Side-chain replacements in a minibinder against a Microbacterium XRE family regulator

The target is an XRE family transcriptional regulator from an unclassified Microbacterium, possibly a single domain of it.

Target sequence: MTHWLVPLAAALQVSVDDLLRAEDDDDVVIRPTQRTDGARTTWALNRVDGRTMAMKMRLEPVPEISAPRVHPGFDWFLVIEGRVLLQLGDRRIEVTQGEAAEFSTMTPHAISAIDDPAELVMVFDREGQRAHLHR

Starting binder sequence: MERRKKIFMELLKENNPEYYEILMDIKKNHPDKYKEFLKLRDNFVEDFDPDLSEEEFIEKMKKYIPEFMKLFVSTVKRELEKEQ

Co-folded model of the target and the binder:
């Protein structure tokens, strides 16, 4: 350890270990933990305390599709694995790997995996966060 | 809870009487669609932070009820047109 690291850490109000830790990419790389609630597993993909949340989501197929929900904001999602059924008002739309959907979440909606598990990257307004985390 | 559901209905009736009358017509003539409304309303109010003050909750409901009703009524109208 060089003799200047301790004075520099003190001046910046950080530990010496924090200065050295900048080399391991944790300041820009998010390594999320998963949260599972029933057939839905989520990983938070951003830590910005803005209006927009990003999540990876894994959906297991279930025999009975959840009832539609309404919440404030907009959803955008990209299917990265599998296929999903998007119920959007009176519409039933299949969205497959590599495709995206964008819609107002004030329209009654539900998303479910078709036959096999699906994975999505979902971006939505923070105000709708509770609806996305609960079944 | 039950208080938040009551607030939704009171504000709908007081501030959006035309939508309220349409909803009452749906209740009378399409009870299955009214049951869907109740489920959507219940989940909607329950998804708000339970720690919001009643004043904060009322302000959010005044903001969102018109859009909620517009999109629900539009959805019901299109569903009924498909059934005919």
């Amino acid at each position: 350890m060089t003799h200047w690291l301790v004075p520099l850490a003190a001046a910046l109000q950080v530990s010496v270990d924090d200065l050295l830790r900048a080399e391991d990419d944790d300041d820009v790389v998010i390594r999320p933990t998963q949260r599972t609630d029933g057939a839905r597993t989520t990983w938070a993909l951003n830590r910005v305390d803005g209006r927009t949340m990003a999540m990876k989501m894994r959906l297991e197929p279930v025999p009975e599709i959840s009832a539609p929900r309404v919440h404030p904001g907009f959803d955008w999602f990209l299917v990265i694995e599998g296929r999903v059924l998007l119920q959007l008002g009176d519409r039933r739309i299949e969205v497959t790997q590599g495709e995206a959907a964008e819609f107002s979440t004030m329209t009654p909606h539900a998303i479910s995996a078709i036959d096999d598990p699906a994975e999505l990257v979902m971006v939505f307004d923070r105000e709708g966060q509770r609806a996305h985390l609960h079944r | 809870m039950e208080r938040r559901k009551k607030i939704f209905m009171e504000l709908l009736k007081e501030n959006n009487p035309e939508y309220y009358e349409i909803l009452m017509d749906i209740k009378k003539n399409h009870p299955d669609k009214y049951k869907e409304f109740l489920k959507l309303r219940d989940n909607f109010v329950e998804d708000f932070d339970p720690d919001l003050s009643e004043e904060e909750f009322i302000e959010k409901m005044k903001k969102y009820i018109p859009e909620f009703m517009k999109l629900f009524v539009s959805t019901v109208k299109r569903e009924l047109e498909k059934e005919q």

All structures and effects on binding described here are computed predictions rather than measurements.

The first mutant, carrying the binder replacements D47S, F48H and E67S, is predicted to destabilize the complex severely. In the parent sequence, D47 forms a salt bridge with target R69 and a hydrogen bond to the backbone of target R130, while F48 and E67 rest against target P72 and M106, respectively. The mutant cannot be placed reliably, and lost charge pairing or poorer nonpolar contact could each be responsible.

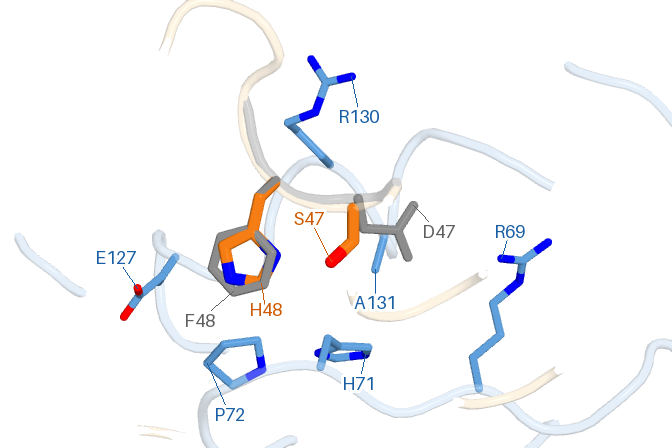
D47S and F48H overlaid on the parent pose near target R69, P72 and R130, with old side chains in gray, new ones in orange and target residues in blue. Throughout, dashed lines are the polar contacts of just the one model drawn; the text goes by what most predictions agree on, which may be fewer bonds.

Combining E46D, E67R and F68L gives a large predicted loss. Binder E46 only grazes target R130, whereas E67 contacts target M106 and F68 meets target V70. No dependable arrangement emerges, possibly because of the charge reversal or the missing aromatic ring.

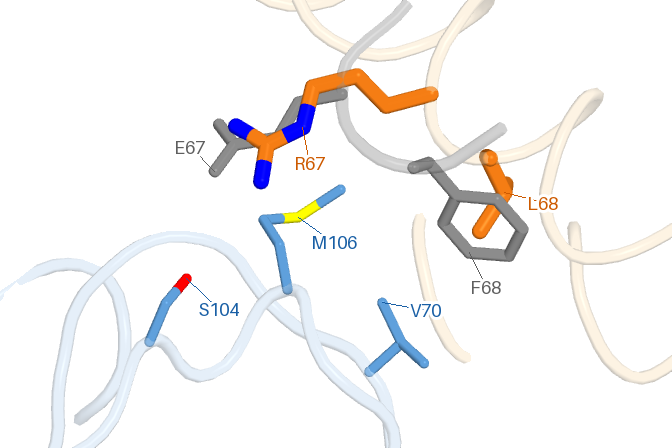
F68L and E67R with target V70, S104 and M106.

With F44L and K60E, predicted affinity decreases sharply. The binder's F44 ring lies against target V70, H71, P72 and M106, and K60 pairs with target E127. Leucine offers less surface and glutamate could repel E127, although the mutant's position is too uncertain to confirm either effect.

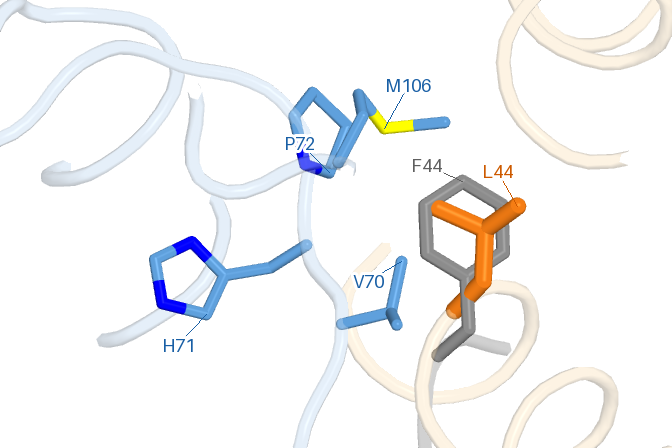
F44L beside target V70, H71, P72 and M106.

E67A, R78K and E79D together are predicted to weaken binding greatly. Binder R78 and E79 both touch target D90, the arginine through a salt bridge. The replacements preserve those charges but shorten their reach, and also trim the side chain facing target M106. The resulting complex is too ill-defined to separate these effects.

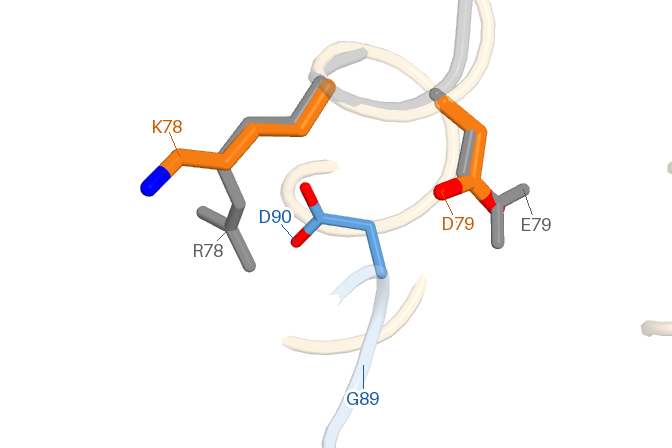
R78K and E79D superimposed on the parent pose near target G89 and D90.

The K60R and K82E mutant is predicted to destabilize the complex. Arginine could in principle retain the pairing with target E127. Binder K82, however, engages both the carboxylate and the backbone of target D90, and glutamate would bring like charges together. This is the likelier cause, though no reliable structure supports it.

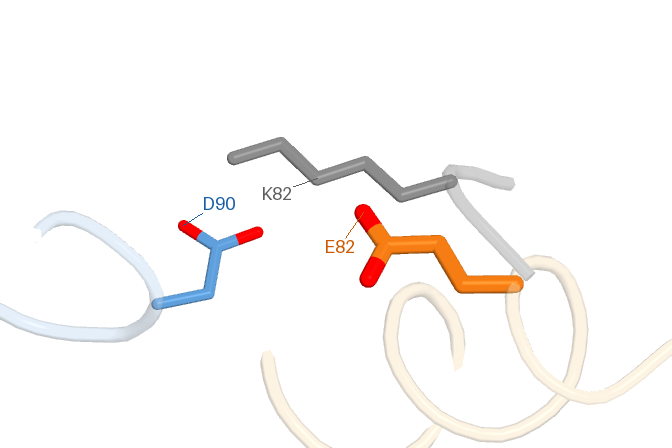
K82E next to target D90.

E36F, in the binder's third helix, is predicted to strengthen binding greatly. The glutamate has no persistent partner, whereas phenylalanine lies against target P68 and P108, and binder L40 now also reaches target V70. Proline rings pair well with aromatic side chains, so the gain plausibly comes from covering this nonpolar patch. This mutant becomes the parent sequence.

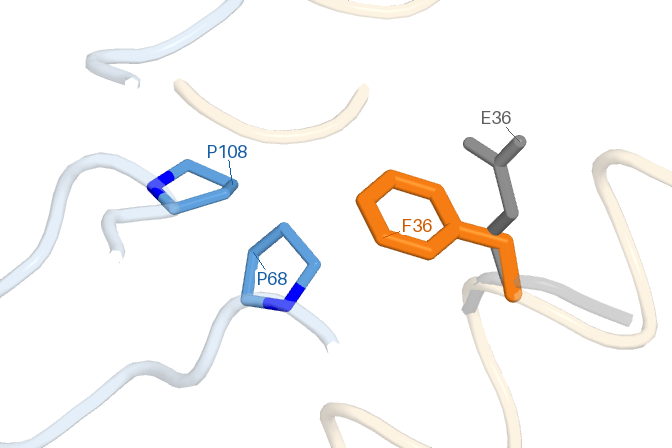
E36F with target P68 and P108.

F44L on its own gives a predicted loss. Leucine keeps the contacts with target H71, P72 and M106 but not V70. Binder N43 picks up V70, while binder D47 turns toward target H71 and P72, giving up target A131 and its salt bridge with target R69. The smaller side chain appears to unsettle its neighbors.

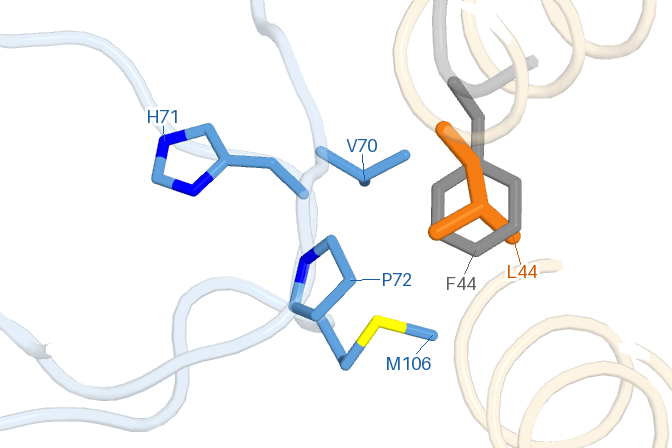
F44L among target V70, H71, P72 and M106.

Predicted affinity decreases steeply with D47M and E67W. Methionine cannot reproduce the salt bridge from binder D47 to target R69, and tryptophan may crowd target M106. Both explanations are tentative, since the mutant finds no well-defined position.

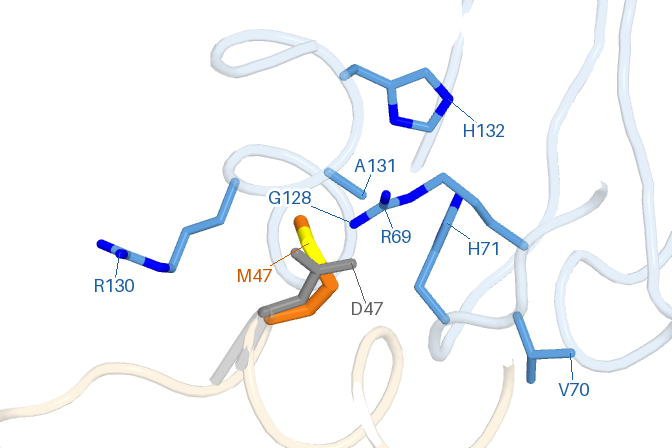
D47M mapped onto the parent pose near target R69, H71 and R130.

L71M, in the binder's fourth helix, is predicted to destabilize the complex substantially. Leucine contacts target M106 and T107, whereas methionine meets target V70 and P108 instead. Binder F36, L40 and Y64 also lose touch with target P68, R69 and M106, respectively. The longer side chain seems to intrude on the nonpolar cluster and loosen both helices.

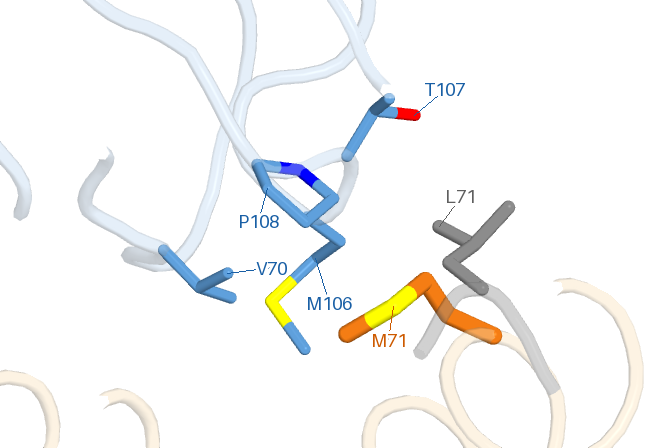
L71M with target V70, M106, T107 and P108.

A large predicted loss follows K39A and D47R. Alanine shortens a binder side chain that touches target A67, and arginine puts a positive charge where aspartate paired with target R69. Repulsion is plausible, but no trustworthy binding geometry is obtained.

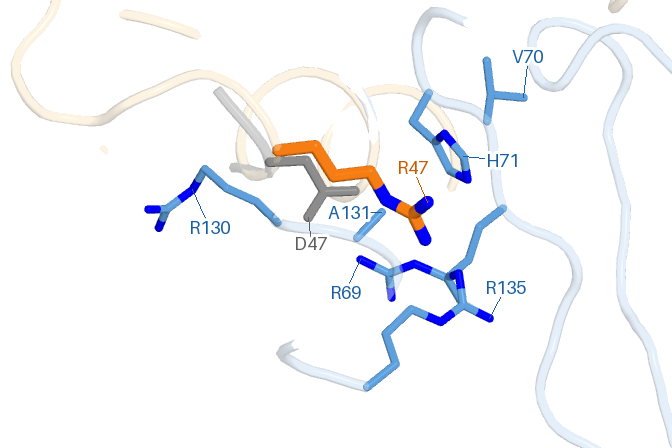
D47R overlaid on the parent pose near target R69, R130 and R135.

N43S, F44L and E79M together are predicted to stabilize the complex. Binder S43 keeps the contact with target R69 and adds a hydrogen bond to the backbone of target V70. Binder L44 retains all the partners of the phenylalanine and forms a backbone-to-backbone hydrogen bond with V70, while M79 touches target D90 as glutamate did. Binder D47 trades its salt bridge with R69 for contact with target H71 and P72, and binder K60 and Y64 lose their polar bonds to target E127. Because F44L alone is unfavorable, the gain presumably depends on its companions, perhaps because the small serine lets the helix approach the target loop. All three replacements enter the parent sequence.

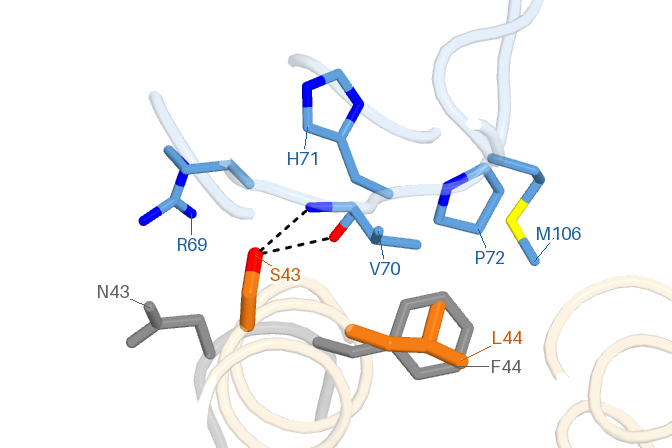
F44L and N43S along target R69 to P72, with M106.

The S43T, F48H and F68M mutant is predicted to weaken binding considerably. Threonine keeps the hydroxyl but adds a methyl group beside the backbone of target V70, and the other replacements remove phenyl rings from target P72 and V70. Crowding or poorer coverage could explain why no convincing complex results.

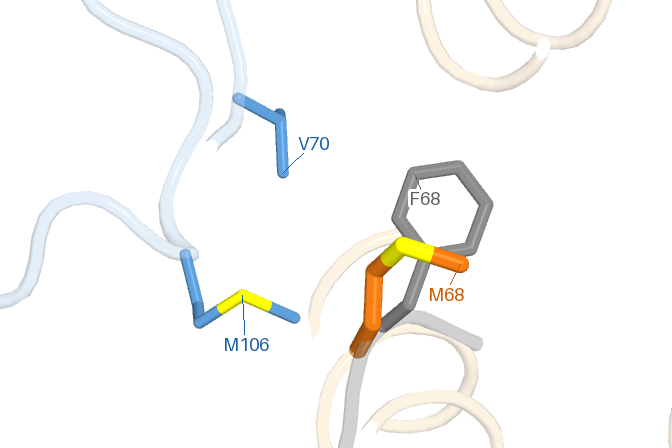
F68M superimposed on the parent pose near target V70 and M106.

For L40H, K60H and Y64S, predicted affinity decreases markedly. Binder L40 spans target P68, R69, V70 and P108, and Y64 covers target P72 and M106, while K60 no longer has a stable partner. The mutant's placement is unresolved, but polar side chains at 40 and 64 probably suit these largely nonpolar surfaces poorly.

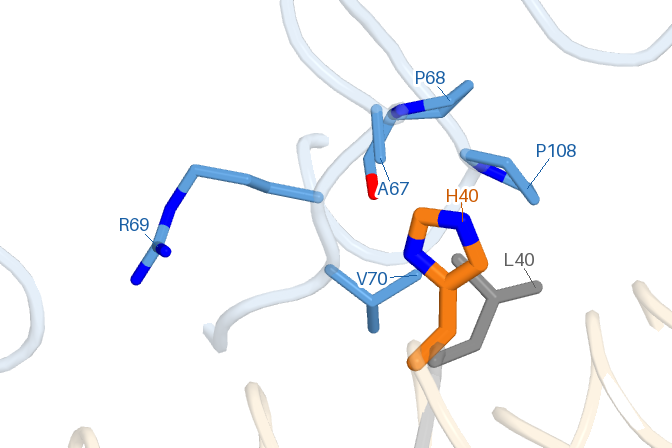
L40H mapped onto the parent pose near target P68, R69, V70 and P108.

D47S with L71N yields a predicted gain. Binder S47 keeps the contact with target H71 while releasing P72 and G128. Binder N71 exchanges leucine's nonpolar contact with target M106 for a hydrogen bond to its backbone, and binder Y64 regains its hydrogen bond to target E127. D47S also appears in the first mutant, but here the salt bridge with target R69 is already absent, so aspartate may be easier to spare. Neither replacement is tested alone, and both join the parent sequence.

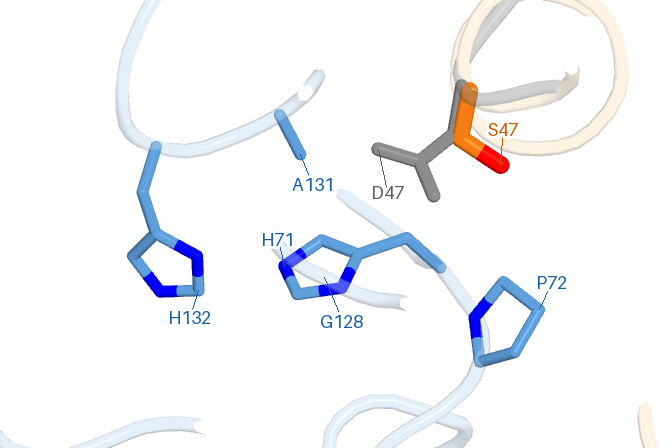
D47S near target H71, P72 and G128.

L40V, S43V and F68Y are predicted to destabilize the complex strongly. Valine has less reach than binder L40 and lacks the hydroxyl with which S43 binds the backbone of target V70, while tyrosine adds a polar group to the ring beside V70. With no credible structure, the cause remains open.

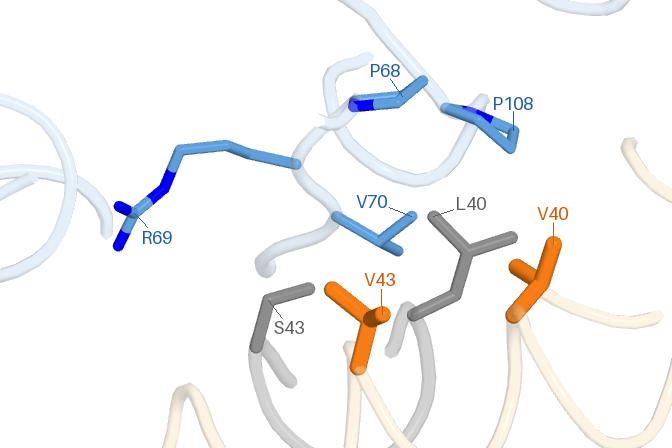
L40V and S43V with target P68, R69, V70 and P108.

Pairing L44A with F48A brings a large predicted loss. Binder L44 lies against target V70, H71, P72 and M106, and F48 also covers P72. Alanines would leave much of this surface bare, which may be why the mutant has no settled position.

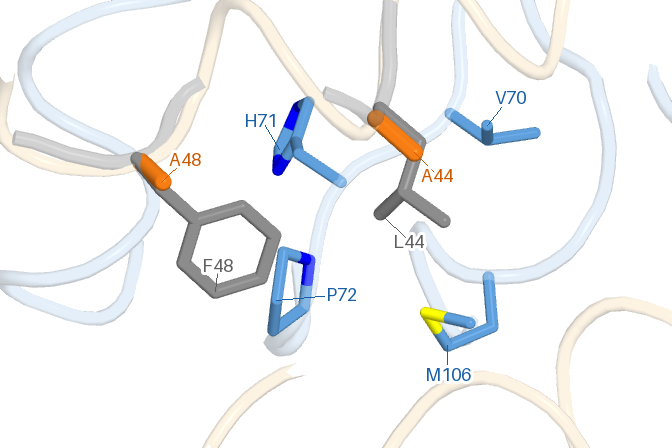
L44A and F48A beside target V70, H71, P72 and M106.

The best design overall carries E36F, N43S, F44L, D47S, L71N and E79M. Its interface is modelled with confidence, and its predicted binding is much stronger than that of the starting binder.

Final binder sequence: MERRKKIFMELLKENNPEYYEILMDIKKNHPDKYKFFLKLRDSLVESFDPDLSEEEFIEKMKKYIPEFMKNFVSTVKRMLEKEQ

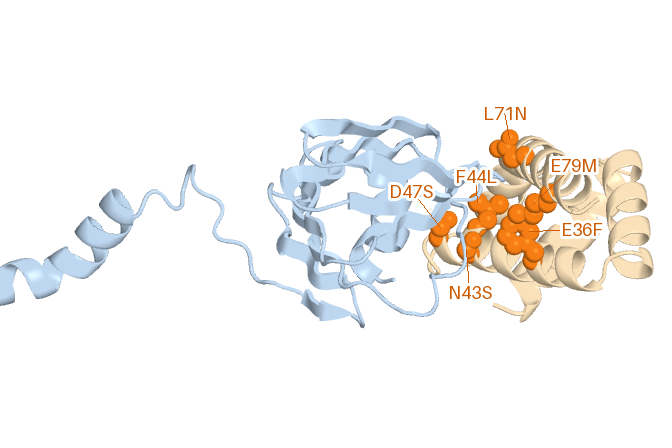
The final complex, with the target in pale blue, the binder in pale orange and side chains that differ from the start as orange spheres.

The predictions favor a binder that covers the target's P68 to P72 loop and M106 to P108 segment with nonpolar side chains. The clearest gain comes from an aromatic ring at binder position 36, against target P68 and P108. Binder L40, L44, F48, Y64 and F68 complete this surface, with leucine at 44 favored only alongside N43S and E79M. Small polar residues fit at binder positions 43, 47 and 71, where S43 and N71 hydrogen-bond to the target backbone. At the edges, binder R78 and K82 supply positive charge to target D90, and Y64 offers a hydroxyl to target E127.

The predictions disfavor methionine at binder position 71 and, without the accompanying replacements, leucine at 44. On the less specific evidence of combined replacements, they also argue against shrinking the nonpolar cluster or making it more polar, placing long side chains at 47 or branched ones at 43, replacing E67, and facing target D90 or E127 with a new negative charge.